Student: The target is the UPF0102 protein INP51_05890, from Lachnospiraceae.

Target sequence: MEAACVNNTQKGRAQEERACNYLRGKGYEILNRNFYSRFGEIDIIARQQETIVFIEVKYRENTSAIIPEEAVDYKKRKRIIKTADYYRLKNRIWDDIPCRFDVISMAQEKIIHHANAFGYDGKNLD

Starting binder: MKVSKKEFREELEKFREQVKGISPIAERKYNVLLEMSGDFTEDEERERMLKMLKESLEEYIKKLQ

This is the structural model for those sequences.
Amino acid sequence: MEAACVNNTQKGRAQEERACNYLRGKGYEILNRNFYSRFGEIDIIARQQETIVFIEVKYRENTSAIIPEEAVDYKKRKRIIKTADYYRLKNRIWDDIPCRFDVISMAQEKIIHHANAFGYDGKNLD
Amino acid sequence: MKVSKKEFREELEKFREQVKGISPIAERKYNVLLEMSGDFTEDEERERMLKMLKESLEEYIKKLQ
């Protein structure tokens, strides 16, 4: 089934590219984008030094609000975690390679990177 | 030779017992593949996934030694 209209898709890709450029500027290596599984999808998979980082990108078009830290709801976190497990199966990633889950929140000109936003049990890591 | 859905599930359960208590990541990999098993549409796909899982587990066990 086709997704949203072409303009929305192109706009979403532009925002993901901004997130990737931000990460590259911080020394991350982009490993995958839009990695899909039957359980869900992961927007960006990157490596910071030895750590594999699974990243959810959130974008708000409304520019009048201050960018809040928006929690990824528990059901969405579970889907991301399962998709990350599938990624590790396919890429032969084992217990000796650290992994974490981040959220990048974007609105207008601001980018807020929430490293270690949640753990493998789905709990917030505040 | 083709691998039936029942045979695939049986092999996955055998591997689950092998990884229990050894590696949380290996158990996660097994659980993901078990959940996917109902949606595999081809016998060749099941065979490929079983081979991948067996090779992954053997490789990991060698690292522990």
């Amino acid at each position: 089934m086709e997704a949203a209209c072409v303009n929305n898709t192109q706009k979403g890709r532009a925002q993901e590219e901004r997130a990737c450029n931000y990460l590259r500027g911080k020394g991350y290596e982009i490993l995958n984008r839009n990695f899909y599984s039957r359980f869900g999808e992961i927007d960006i998979i990157a490596r910071q030094q030895e750590t594999i980082v699974f990243i959810e990108v959130k974008y708000r078009e409304n520019t009048s609000a201050i960018i809040p830290e928006e929690a990824v709801d528990y059901k969405k976190r579970k889907r991301i975690i399962k998709t990350a497990d599938y990624y590790r199966l396919k890429n032969r990633i084992w217990d000796d390679i650290p992994c974490r889950f981040d959220v990048i929140s974007m609105a207008q000109e601001k980018i807020i990177h929430h490293a270690n936003a949640f753990g493998y049990d789905g709990k917030n890591l505040d | 030779m083709k691998v039936s859905k029942k045979e695939f599930r049986e092999e996955l359960e055998k591997f689950r017992e092998q990884v229990k208590g050894i590696s949380p990541i290996a158990e996660r990999k097994y659980n993901v593949l078990l959940e996917m098993s109902g949606d595999f549409t081809e016998d060749e796909e099941r065979e490929r996934m079983l081979k991948m899982l067996k090779e992954s587990l053997e490789e990991y066990i060698k690292k522990l030694q």

Tutor: All structures and binding effects here are a model's predictions, not experimental findings.

Student: What happens with the binder swaps S23A and K63Q?

Tutor: They give a predicted loss. S23, in a binder loop, hydrogen-bonds to target D95, which alanine's side chain cannot do, while K63 in helix 3 only grazes target D96. The model cannot place this candidate reliably, so blaming the reduced reach toward D95 is an inference.

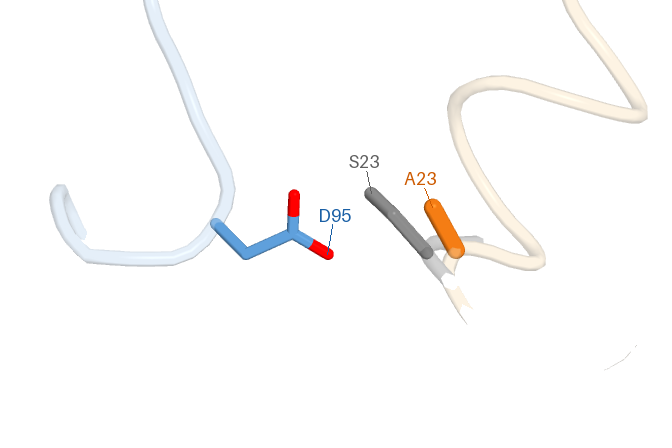
S23A overlaid on the earlier pose near target D95, with the old side chain gray, the new one orange and target residues blue. Only one of the repeated predictions is pictured each time, with dashes for its possible hydrogen bonds; the text counts only contacts that most of the models share.

Student: What about I25N with M36N, both in helix 2?

Tutor: Computed binding goes down. I25 rests against target R88, W94 and D95, and M36 against target R38, F39 and Y86. Small, polar asparagine probably fills these sites poorly, though there is no dependable structure to check.

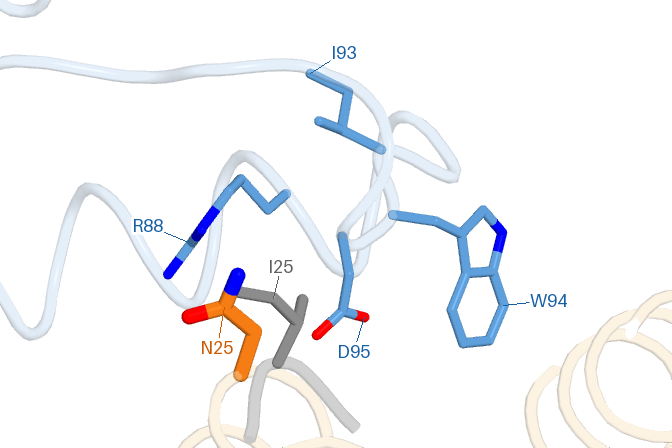
I25N on the earlier pose, beside target R88, W94 and D95.

Student: And R28M with E35Y, in the same helix?

Tutor: That pair is expected to hurt. Binder R28 forms a salt bridge with target D85, and binder E35 with target K82. The new contacts are uncertain, but neutral replacements cannot keep those charge pairs, which may explain the loss.

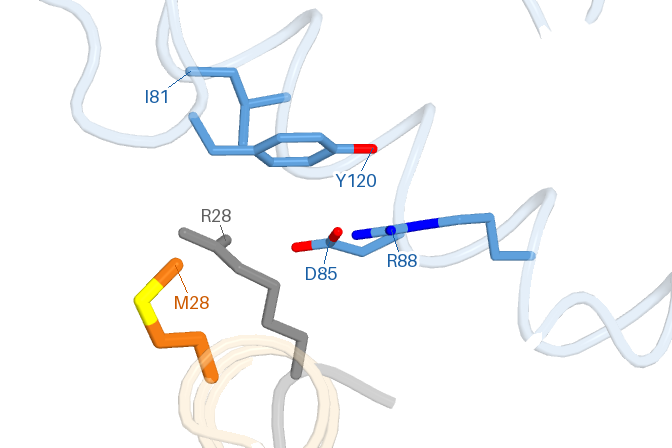
R28M superimposed on the earlier pose, with target D85, R88 and Y120.

Student: How does K29R fare alongside M52Q?

Tutor: The candidate is less likely to bind, by the model. K29 in helix 2 lies along target R88 and L89 and hydrogen-bonds to the backbone of I93, while M52 in helix 3 also touches L89. A bulkier charged tip and a polar amide may both sit badly near that leucine, but no clear pose emerges.

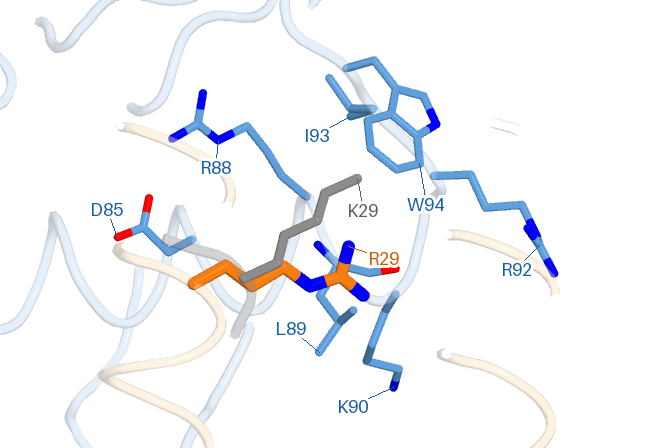
K29R on the earlier pose, among target D85, R88, L89 and I93.

Student: What do R28I and V32Y do?

Tutor: They lower computed binding. Isoleucine cannot form R28's salt bridge, and tyrosine may be too large where V32, in the binder's helix 2, nestles against target F39, D85 and Y86. With the placement uncertain, either swap could be responsible.

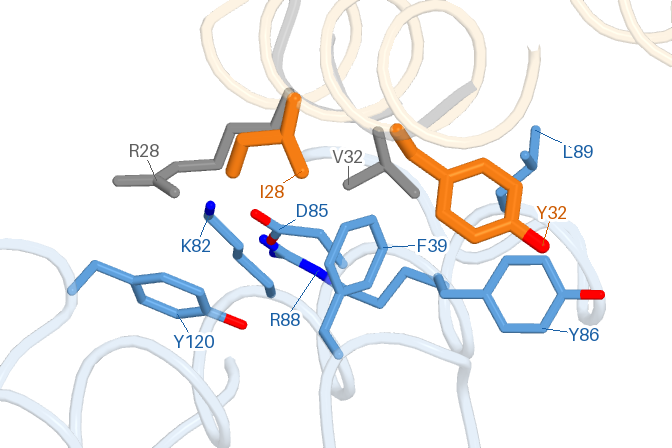
V32Y and R28I overlaid on the earlier pose, near target F39, D85, Y86 and Y120.

Student: Suppose R28V comes with S56R?

Tutor: Again a predicted loss, so the starting binder remains the current lead. Valine lacks R28's charge for target D85 and its hydrogen bond to the backbone of target Y120. In helix 3, arginine might crowd the spot where S56 meets target W94. This candidate has no trustworthy pose, and none of the R28 swaps comes alone, so that residue's importance is only suggested.

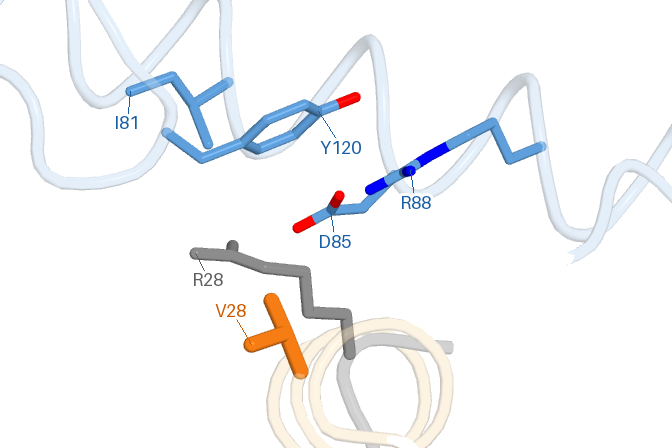
R28V on the earlier pose, beside target D85, R88 and Y120.

Student: What about K14F and I25M?

Tutor: Computed binding goes up, and both swaps enter the current lead. Binder position 14, in helix 1, has no lasting target contact before or after. M25 still lies against target R88 and D95, but trades W94 for Y120 and loses the backbone hydrogen bond to D95. Binder K29 also picks up target D85, while S56 leaves W94. Flexible methionine may fit better, though K14F could contribute indirectly.

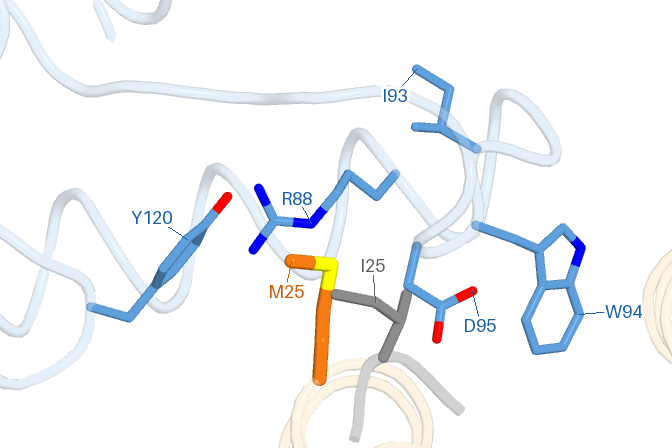
I25M with target R88, W94, D95 and Y120.

Student: How about E35Y together with M36W?

Tutor: That is a large predicted loss. Binder E35 pairs with target K82 and leans on F39, and binder M36 fits against R38, F39 and Y86. The model finds no convincing arrangement afterward. Plausibly the rings overfill this patch while leaving K82 without its partner.

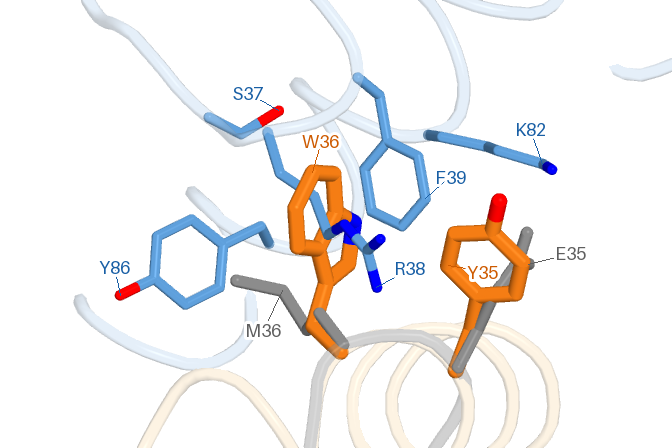
M36W and E35Y on the earlier pose, near target R38, F39, K82 and Y86.

Student: And E55Y with Y60E, in helix 3?

Tutor: They are expected to hurt badly. Binder E55 has a salt bridge to target R92, while Y60 covers target W94 and D95 and hydrogen-bonds to the latter. Glutamate at 60 removes the ring and could repel D95, although the new geometry is unresolved.

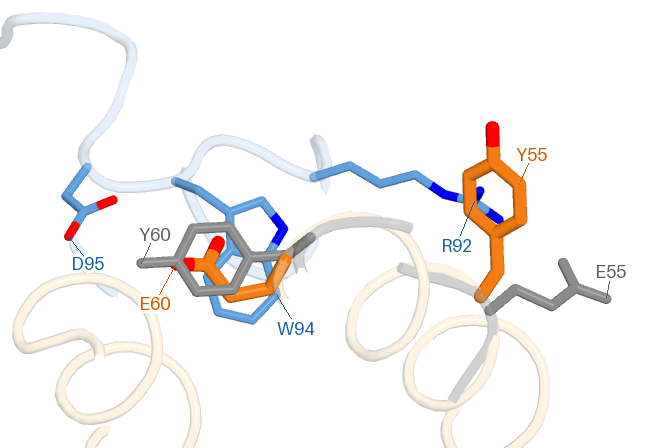
Y60E and E55Y superimposed on the earlier pose, with target R92, W94 and D95.

Student: What does K29S do by itself?

Tutor: It brings a large predicted gain and joins the current lead. The lysine touches target D85, R88 and L89 and bonds to the backbone of I93. Serine stays against D85 and L89 and hydrogen-bonds to the backbone of D85 instead, while binder L53 now reaches L89. A small side chain may let the helices settle closer, which also fits the loss with the candidate carrying K29R.

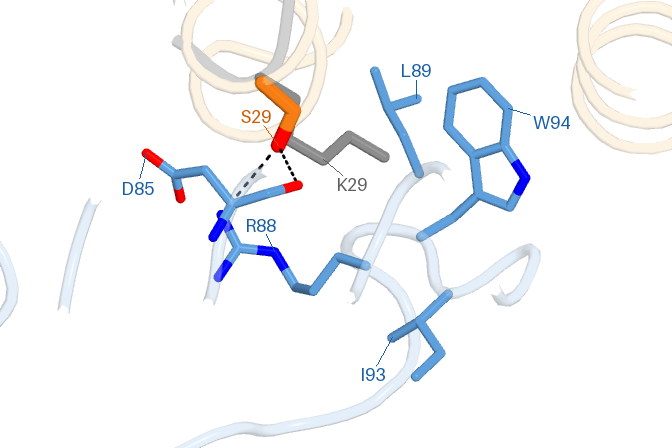
K29S among target D85, R88, L89 and I93.

Student: And S56A alone?

Tutor: Computed binding falls sharply. In the current lead, S56 touches target R92 and hydrogen-bonds to W94, whereas alanine keeps only the R92 contact. Nearby, binder M52 parts from R92, L57 parts from W94, and Y60 loses its hydrogen bond to target D95, though M25 gains a backbone bond there. The serine hydroxyl seems to help hold helix 3 in place.

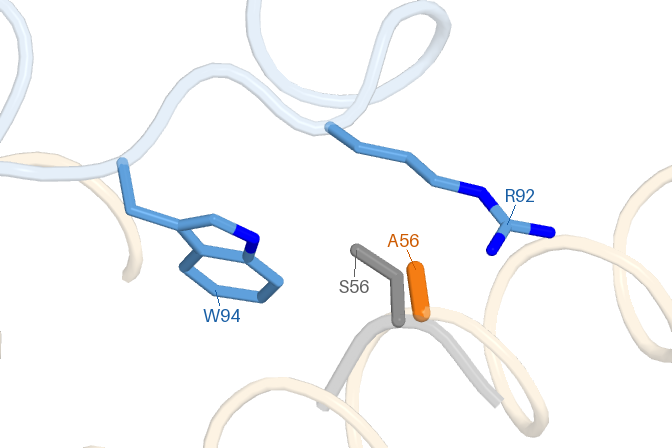
S56A beside target R92 and W94.

Student: What comes of E11L with V32I?

Tutor: The model makes this candidate much less likely to bind. Position 11, in the binder's helix 1, has no persistent target contact either way. I32 keeps valine's contacts with target F39, K82 and D85 and adds Y86, but binder S29 loses its hold on D85 and Y30 leaves L89. Other contacts appear elsewhere, so the picture is mixed. The extra bulk may disturb helix 2, or E11L may affect the binder's own fold.

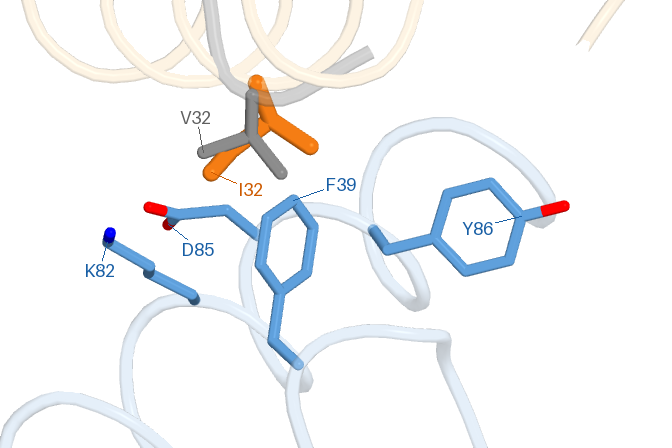
V32I with target F39, K82, D85 and Y86.

Student: What about S23Q and Y30L?

Tutor: They are expected to help, and the current lead takes both. Q23 rests against target D95 in place of serine's hydrogen bond, so that bond appears dispensable. L30, in helix 2, gives up tyrosine's contact with target L89. Some other packing goes too, but the binder backbone gains hydrogen bonds, from M25 to target R88 and D95 and from A26 to D95. Better seating of the start of helix 2 may be the reason, with neither swap isolated.

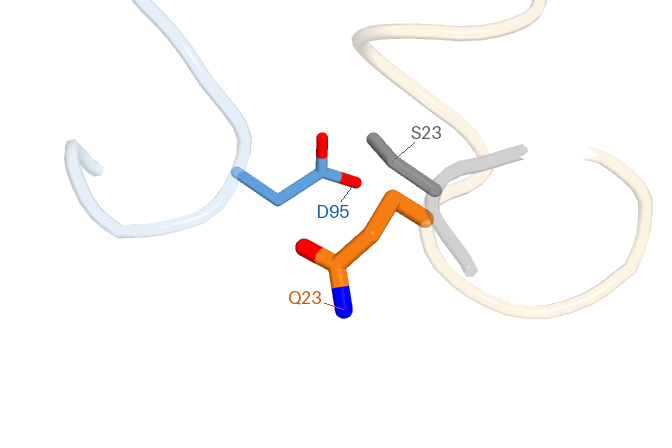
S23Q next to target D95.

Student: How do M25F and M52Y fare?

Tutor: Computed binding drops. F25 keeps methionine's partners, and Y52 adds hydrogen bonds to the target backbone at L89, K90 and R92. However, binder S29 loses a hydrogen bond to target R88, and S56 loses both its bond and its packing with W94. Those losses may outweigh the additions.

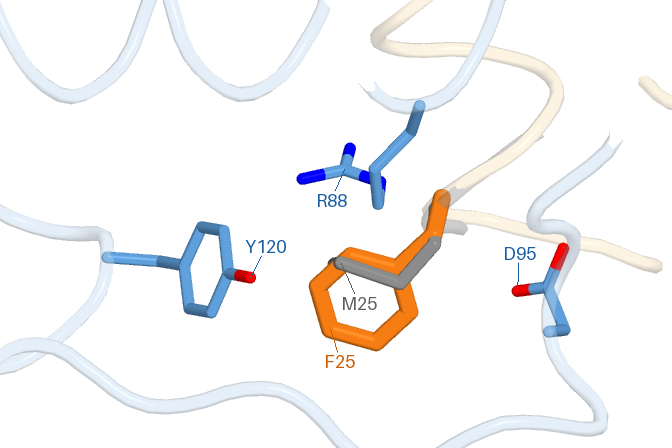
M25F with target R88, D95 and Y120.

Student: What does E35D change?

Tutor: Predicted binding is essentially level, and the current lead keeps E35. The shorter aspartate retains the salt bridge to target K82 but gives up the F39 contact and the backbone hydrogen bond to R38. That suggests charge matters more than length here, consistent with the losses in both candidates carrying E35Y.

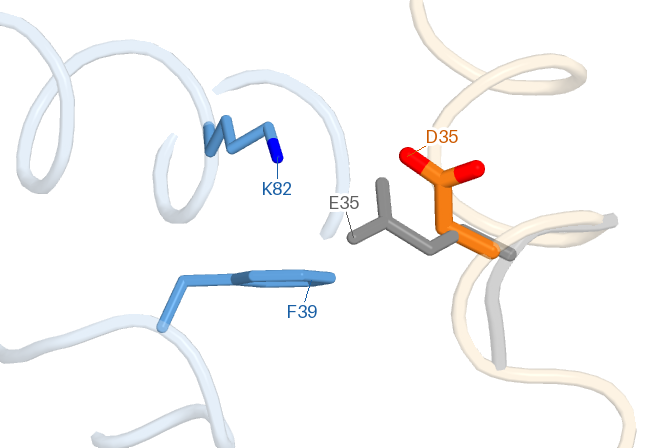
E35D near target F39 and K82.

Student: And A26W with Y60F?

Tutor: The result is a steep predicted loss. W26, early in the binder's helix 2, keeps its backbone bond to target D95 and adds contact with W94. F60 stays on W94 but no longer touches target D96 or bonds to its backbone. Binder L57 also leaves W94, and new salt bridges from E55 and E59 to target R92 do not compensate. Crowding around W94 or the missing hydroxyl could be the cause.

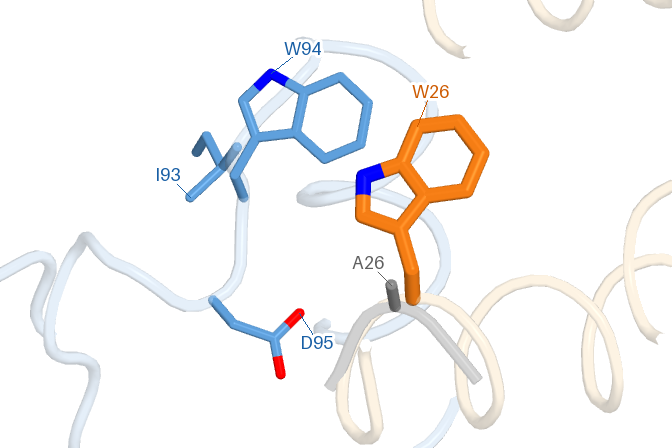
A26W beside target I93, W94 and D95.

Student: What about P24R with M36K?

Tutor: Binding becomes far less likely, by the model. P24, at the start of the binder's helix 2, only brushes target D95, while M36 lies against target F39 and Y86. Lysine would bring a charge to that aromatic patch, and removing proline may alter how the helix begins. Both are guesses, since the candidate has no reliable placement.

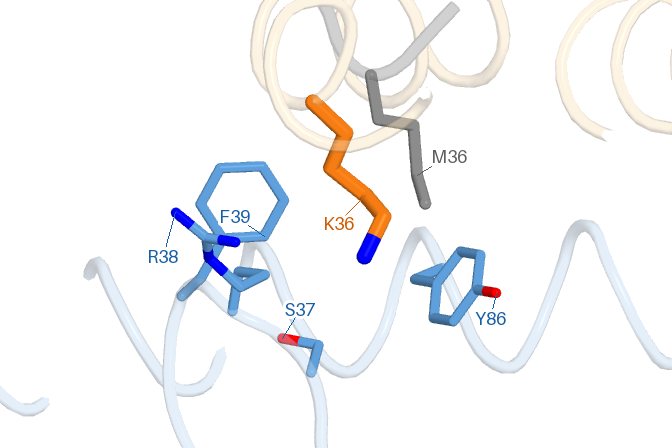
M36K overlaid on the earlier pose, near target R38, F39 and Y86.

Student: Which design comes out best overall?

Tutor: The one carrying K14F, S23Q, I25M, K29S and Y30L. It shows a large predicted gain over the start, and its interface is modelled with confidence.

Final binder: MKVSKKEFREELEFFREQVKGIQPMAERSLNVLLEMSGDFTEDEERERMLKMLKESLEEYIKKLQ

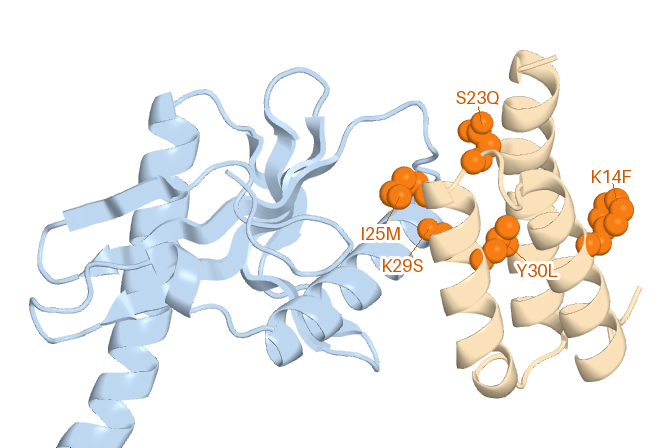
The whole final complex, with the target pale blue, the binder pale orange and side chains that differ from the start as orange spheres.

Student: So what does this target want from a binder?

Tutor: The predictions favor helix 2 lying close along target D85, Y86, R88 and L89, with helix 3 covering R92 and W94. The clearest evidence, from single swaps, is for small hydrogen-bonding side chains: serine over lysine at binder position 29, and serine over alanine at 56. At 35, either acidic residue serves opposite target K82.

Paired swaps give more tentative support to binder Q23 beside target D95, M25 against R88 and Y120, and R28 paired with D85. They also point to nonpolar V32 and M36 on target F39 and Y86, and to Y60, whose ring meets target W94 while it hydrogen-bonds to the backbone of D96.

The predictions disfavor candidates with extra bulk at binder positions 26, 32 or 52, polar or very large residues at 36, or no charge at 28 or 35. Added contacts alone do not ensure a predicted gain, especially when the hydrogen bonds of binder S29 or S56 are lost in exchange.